# Side-chain changes at the interface of a minibinder with CheD 2

A cysteine, following a glycine and a serine in a loop, marks the binding site on the target, the probable chemoreceptor glutamine deamidase CheD 2 from *Geobacter sulfurreducens*. The 91-residue minibinder meets this site mainly through its strands and loops.

Target sequence: MTARHPKLPHVYLKPGEFHFATKPTVVTTVLGSCVSVTMFDVFSRTAAICHALLPDGPRDDVFRYVDSSIIRMLEMFMSRGITPRQLQVKLFGGSDMLGATASRPGVGSRNVDIARQVLAAEGLEVAAADVGGTRGRKLFFYTHTGEVLLKRLNRTEADS

Starting binder: MKKVDPKLKKEFDKAVDAVIEYLKKKGKPSRLVMSFFAADVLYGAIMLGDEPDIYEVAVKKSGKVAVYIESELLIKNFKSLDELKKWAEEN

The predicted pose of the binder on its target:
Amino acid sequence: MTARHPKLPHVYLKPGEFHFATKPTVVTTVLGSCVSVTMFDVFSRTAAICHALLPDGPRDDVFRYVDSSIIRMLEMFMSRGITPRQLQVKLFGGSDMLGATASRPGVGSRNVDIARQVLAAEGLEVAAADVGGTRGRKLFFYTHTGEVLLKRLNRTEADS
Amino acid sequence: MKKVDPKLKKEFDKAVDAVIEYLKKKGKPSRLVMSFFAADVLYGAIMLGDEPDIYEVAVKKSGKVAVYIESELLIKNFKSLDELKKWAEEN
């Protein structure tokens, strides 16, 4: 008789938070102009995800910023003996919610640009990305497989 | 370097101030951290200091103002700066 697999625990990731998982978990998060970077090592099944708000800034709140979030998560893997070449990296979010054009970068597009720059500088290839546009995203990150499921969200607008 | 219409810049500064003051009244200190100026739209990002949230403000040459609230994924549209100020006072 086969044992039934238990349901995975769920973590909701708020802006400015991160999650480092060594056990199977479903991490959910909602992105507008913010970005999430996922990192996954298939051999140890260790994973991390952040939800960063701004490209860069003062180092007193590491996970508010894209650049420091990426570096801190990478450091956590390296402290466990996991090298950058072992990591499957994905990038999501960075919408322009107020309708900026490609010629007028907003917070979202700047977040994506800095994420790509920092990942490249650390030798981390982006295996998959879903970035930009004008709609929010809801992510479901499966920390034991590295899979990300994504739903695009309808925009919510209100007149005054 | 492209020059920004001084009248539009003044409207933008007032819109940013209105949002910062609204947040201050809610106990949420904040500051402008990023801005971009084009001929027909001025854009700013306002970061909250005590919690991880961002308000984005756009002021168009038409006089319309939009405010985006990241934590709510909500865009609020105002026909003018005066409508933004009225909303900020009433809420």

All structures and mutation effects come from computational prediction, not measurement. Each trial mutates the parent sequence, meaning the best binder so far, and is compared with it.

## The cysteine loop, C-terminal segment and nearby hydrophobic surfaces

Trial 1, E70L, replaces a binder loop glutamate that hydrogen-bonds to the backbone of target Gly32, Ser33 and Cys34 and to the Ser33 side chain. Computed binding goes down sharply. No reliable pose emerges, probably because a leucine side chain cannot accept these hydrogen bonds.

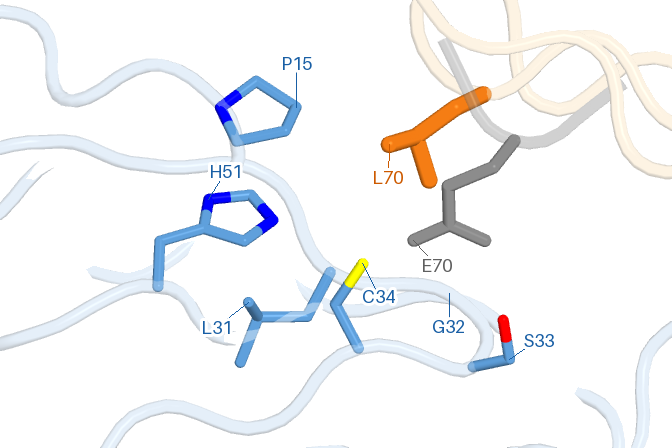
E70L, with the old side chain in gray, the new one in orange and target residues including Gly32, Ser33 and Cys34 in blue. These views use one predicted model apiece and draw its polar contacts as dashes; the description keeps to bonds found in a majority of the models.

In trial 2, F78L alters a strand 5 residue that rests against the target's terminal Ser160. The variant is a poorer predicted binder. Leu78 makes no lasting target contact, and binder Asn77 loses its backbone pairing with target Ala158 and Ser160, suggesting that the ring helps hold these strands together.

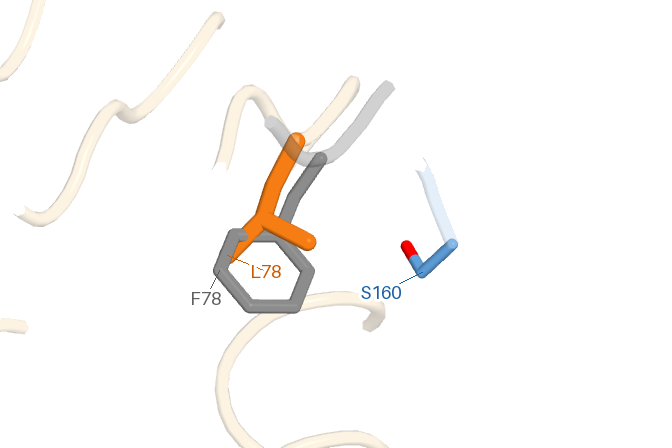
F78L beside target Ser160.

Trial 3 makes Y68I in strand 4, where tyrosine lies against target Met97 and Leu98. This sequence is predicted to bind worse. Its placement is uncertain, but isoleucine may cover these hydrophobic residues less well than a broad ring does.

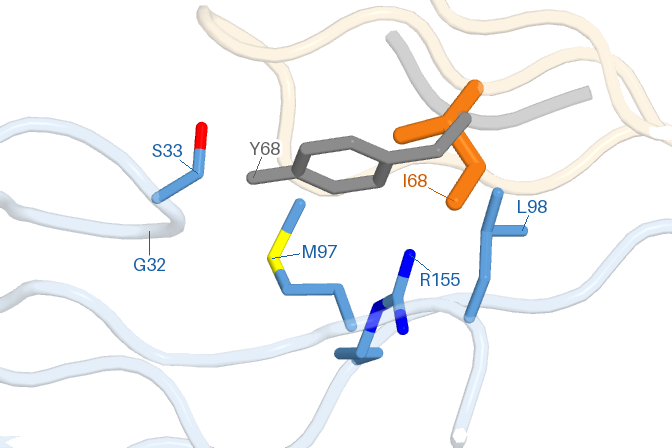
Y68I with target Met97, Leu98 and Arg155.

K76L, in trial 4, replaces a strand 5 lysine that only grazes target Ala158. The result is a far better predicted binder and becomes the parent sequence. Leu76 has the same marginal contact, so contacts do not explain the gain; an effect on the binder's own strand is possible.

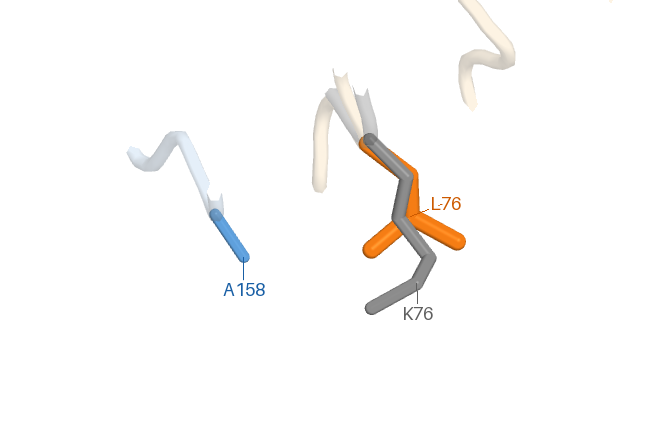
K76L near target Ala158.

Trial 5 introduces M34L in strand 1, where methionine meets target Pro55 and Arg110. Computed binding goes down. Leu34 only brushes target Val107 and Arg110, and binder Tyr43 loses its contacts with target Gly106 and Val107, although binder Ala38 gains one with target Arg104. Methionine's longer, flexible chain probably spans this gap better.

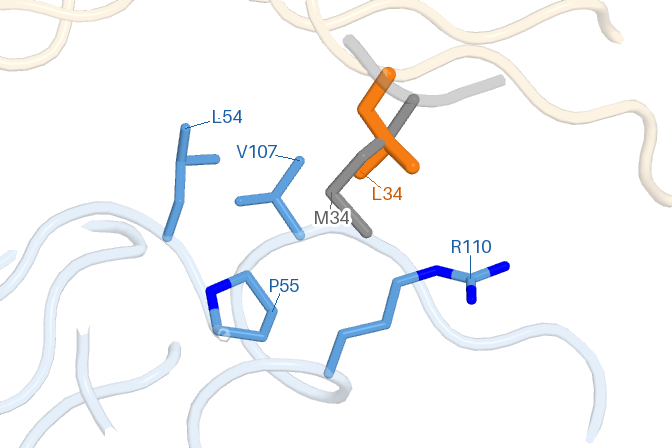
M34L among target Leu54, Pro55, Val107 and Arg110.

In trial 6, V57S changes a strand 3 valine that scarcely reaches target Leu98. The variant is predicted to bind much worse and has no dependable pose. So faint a contact hardly explains this, but losing a hydrophobic, strand-favoring residue may destabilize the binder's fold.

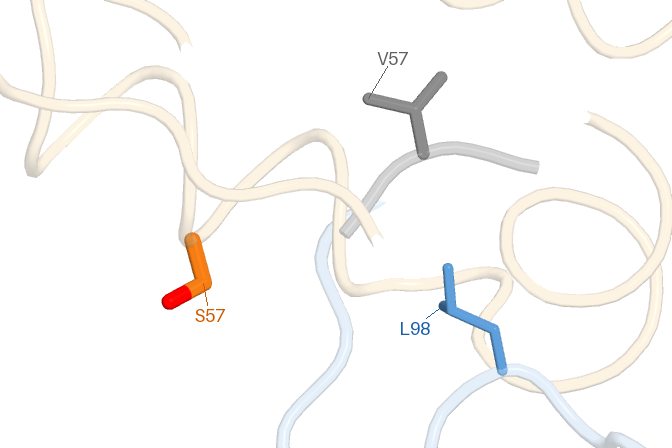
V57S overlaid on the parent pose near target Leu98.

Trial 7 tests I75Q in strand 5. Binder Ile75 contacts target Met97, Leu98 and Glu157, while its backbone pairs with target Thr156 and Ala158. Computed binding goes down steeply. Gln75 keeps the pairing and the Leu98 contact and hydrogen-bonds to target Arg155, but binder Glu51 and Asn77 lose hydrogen bonds to target Arg64 and Glu157, respectively. The new polar contact apparently cannot replace isoleucine's hydrophobic fit.

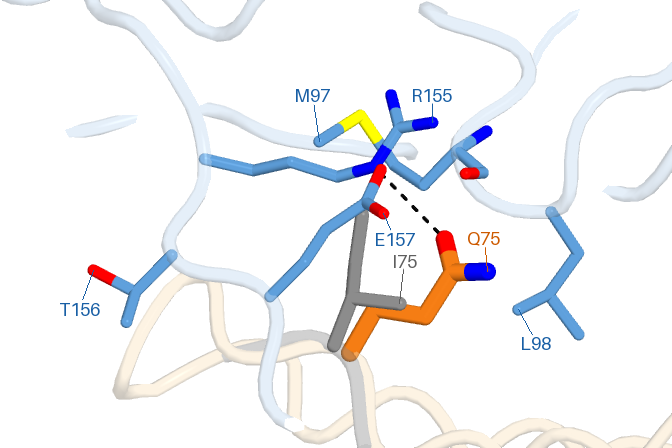
I75Q with target Met97, Leu98, Arg155, Thr156 and Glu157.

## The surface around target Leu54 and Tyr65

Trial 8, M47Q, replaces a strand 2 methionine lying against target Leu54, Arg64 and Tyr65. The variant is predicted to bind better, and the parent sequence now carries K76L+M47Q. Gln47 stays against Leu54 and hydrogen-bonds to Tyr65. This partly polar surface seems to suit a chain of similar length with an amide tip.

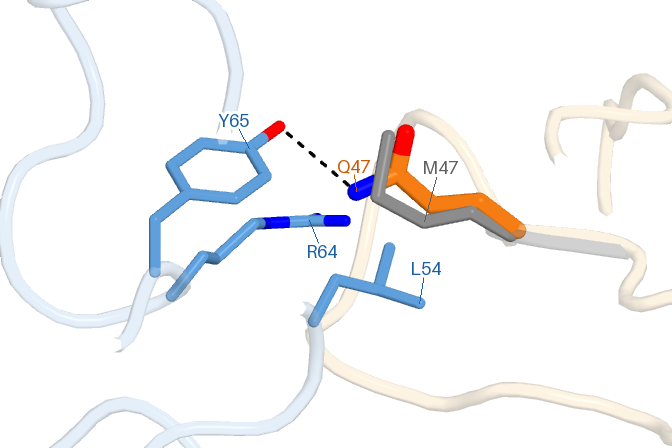
M47Q beside target Leu54, Arg64 and Tyr65.

## Binder strand 5 and the preceding loop

In trial 9, L73G removes the strand 5 side chain that sits on target Val30. This gives a much poorer predicted binder, with no reliable placement. Glycine offers no hydrophobic side chain and may also loosen the strand.

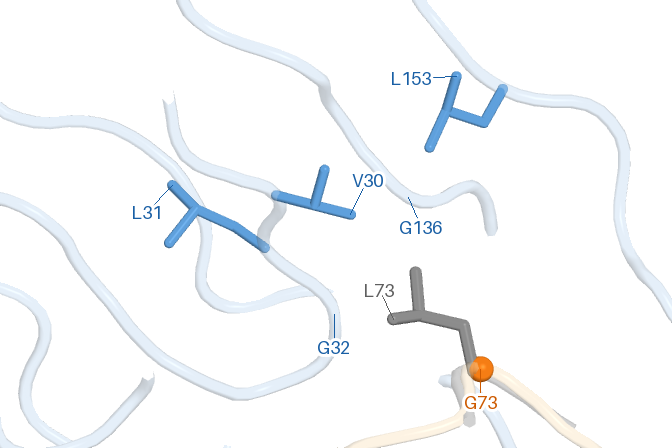
L73G overlaid on the parent pose near target Val30, Gly136 and Leu153.

Trial 10 makes E70A. In the current parent sequence, Glu70 hydrogen-bonds to the backbone of target Gly32 and Ser33 and to the Ser33 hydroxyl, and touches Cys34. Computed binding goes far down, and the pose is unresolved. Since alanine is small, missing hydrogen bonds explain the losses at this position better than crowding does.

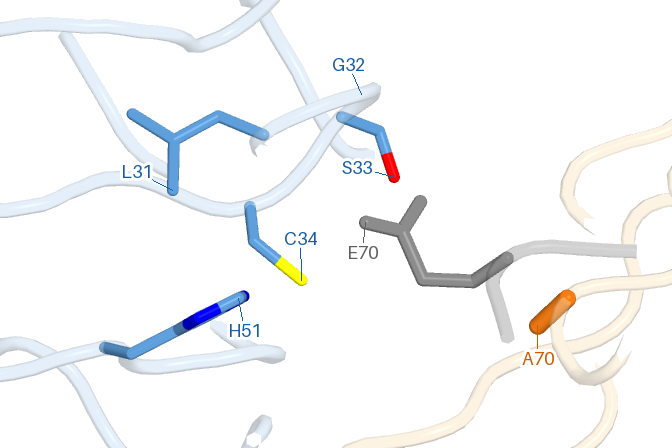
E70A overlaid on the parent pose beside target Gly32, Ser33 and Cys34.

Trial 11 applies I75Q to the K76L+M47Q background, where Ile75 touches target Leu98 and Glu157 and pairs with Thr156 and Ala158. The variant is again predicted to bind much worse, this time without a trustworthy pose. The apparent preference for a nonpolar side chain thus holds in both backgrounds.

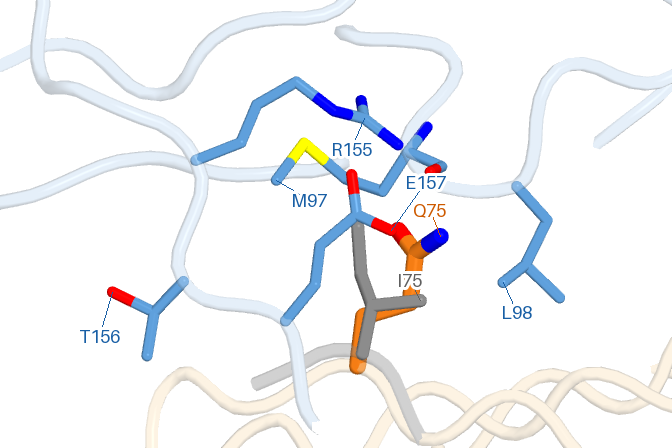
I75Q overlaid on the parent pose near target Leu98, Thr156 and Glu157.

F78E, in trial 12, exchanges the ring beside target Ser160 for a carboxylate. Computed binding goes down markedly, and the new contacts cannot be assigned. As with leucine, the missing ring probably matters, and a negative charge near the target's acidic tail may add to the cost.

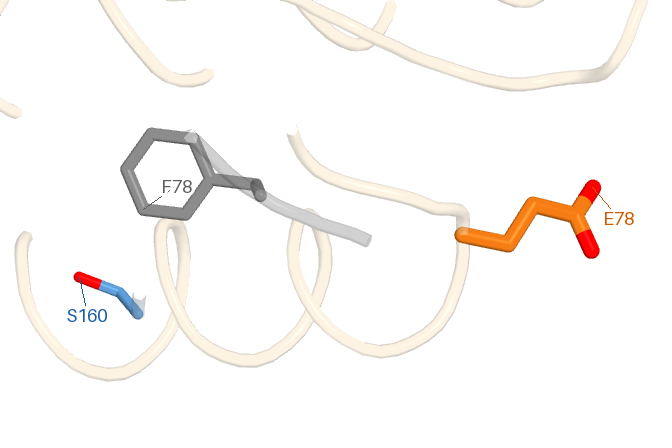
F78E overlaid on the parent pose beside target Ser160.

Trial 13, I75P, replaces the isoleucine whose backbone pairs with target Thr156 and Ala158. The variant is a far poorer predicted binder, and its pose is uncertain. Proline lacks an amide hydrogen and constrains the backbone, so it likely disrupts the pairing as well as the side-chain fit.

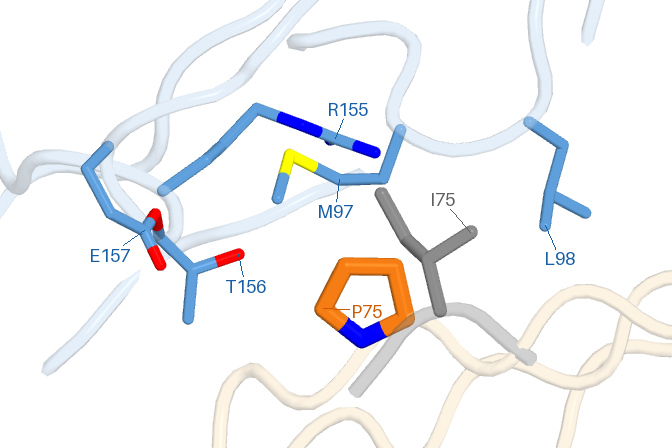
I75P with target Met97, Leu98, Thr156 and Glu157.

In trial 14, L73V shortens the side chain resting on target Val30. This sequence is predicted to bind much worse. Val73 only skims target Val30, Met97 and Thr156. Some contacts appear elsewhere, but binder Tyr43 and Asn77 lose hydrogen bonds to target Val107 and Asp159, respectively. Together with L73G, this suggests that the position needs leucine's reach as well as its hydrophobicity.

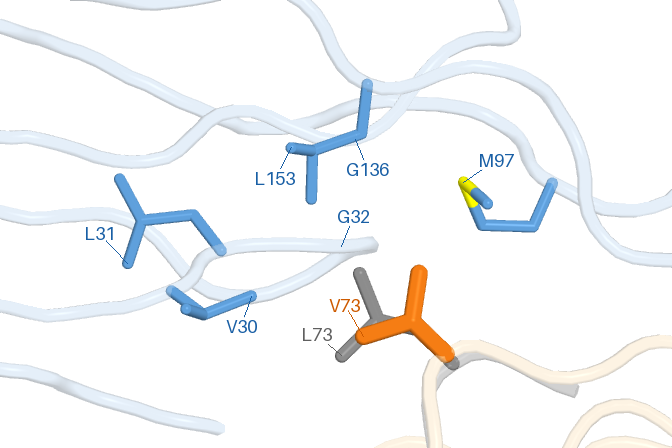
L73V among target Val30, Met97 and Leu153.

Trial 15 tests E70R, at the glutamate that hydrogen-bonds to target Gly32 and Ser33. Computed binding goes down sharply, leaving no dependable pose. Arginine is a bulky hydrogen-bond donor, probably ill matched to a loop that accommodates an acceptor.

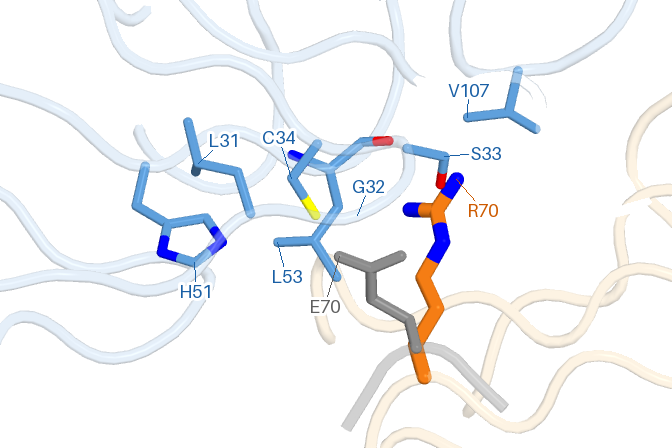
E70R overlaid on the parent pose near target Gly32, Ser33, Cys34 and His51.

Trial 16, E70K, puts lysine in place of the same loop-contacting glutamate. It yields a much poorer predicted binder that cannot be placed reliably. Like the leucine, alanine and arginine side chains, lysine's cannot mimic a carboxylate, which is the likely common cause.

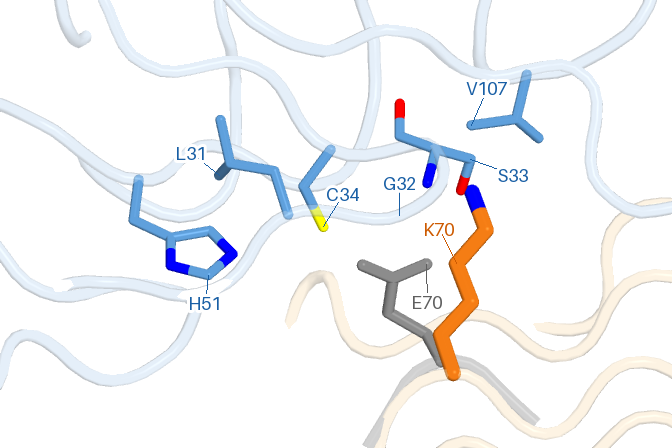
E70K overlaid on the parent pose near target Gly32, Ser33, Cys34 and His51.

## The target surface from Asp96 to Val107

Trial 17 makes Y43K in strand 2, where tyrosine lies against target Gly106 and Val107 and hydrogen-bonds to the Val107 backbone. Computed binding goes up, and the mutation is kept. Lys43 forms a salt bridge with target Asp96 and a hydrogen bond to the backbone of target Pro105. Binder Phe36 now contacts Gly106 and Val107, while binder Met34 and Pro52 lose contact with target Val107 and Leu53, respectively. The gain plausibly comes from pairing charges while Phe36 covers the surface that tyrosine vacates.

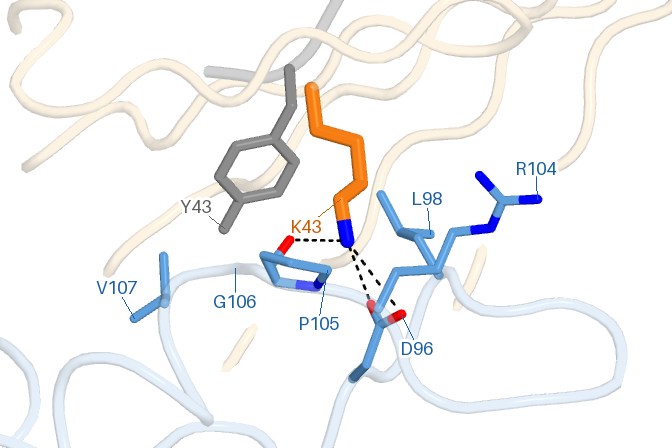
Y43K with target Asp96, Pro105, Gly106 and Val107.

## The whole interface

The best design carries K76L+M47Q+Y43K. It is predicted to bind far better than the starting binder, and its interface is modelled with confidence.

Final binder: MKKVDPKLKKEFDKAVDAVIEYLKKKGKPSRLVMSFFAADVLKGAIQLGDEPDIYEVAVKKSGKVAVYIESELLILNFKSLDELKKWAEEN

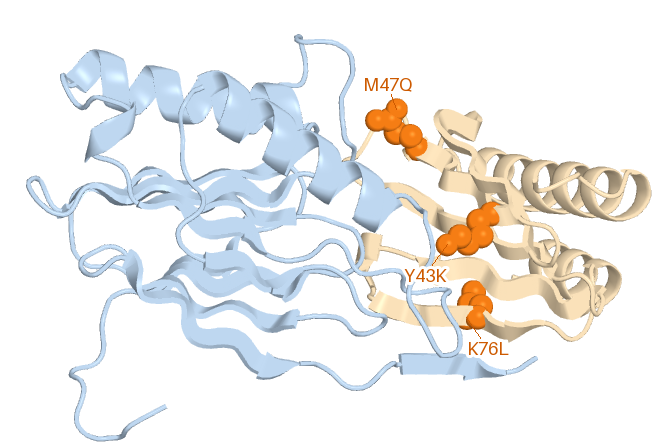
The final complex, with the target in pale blue, the binder in pale orange and the K76L+M47Q+Y43K side chains as orange spheres.

The predictions favor a glutamate at binder position 70, accepting hydrogen bonds from the target's cysteine loop, and a strand 5 that pairs with the target's C-terminal segment. Around these, they favor hydrophobic binder residues of sufficient reach: Leu73 against target Val30, Ile75 along the paired strand, Met34 by target Pro55 and Arg110, and aromatic rings at positions 68 and 78. Polar binder residues are favored at position 47, with glutamine facing target Tyr65, and at 43, with lysine facing target Asp96. Binder Leu76 and Val57 are preferred despite minimal target contact. The predictions argue against nonpolar or positive residues at 70, glutamine or proline at 75, serine at 57, shorter side chains at 34 and 73, and loss of either ring.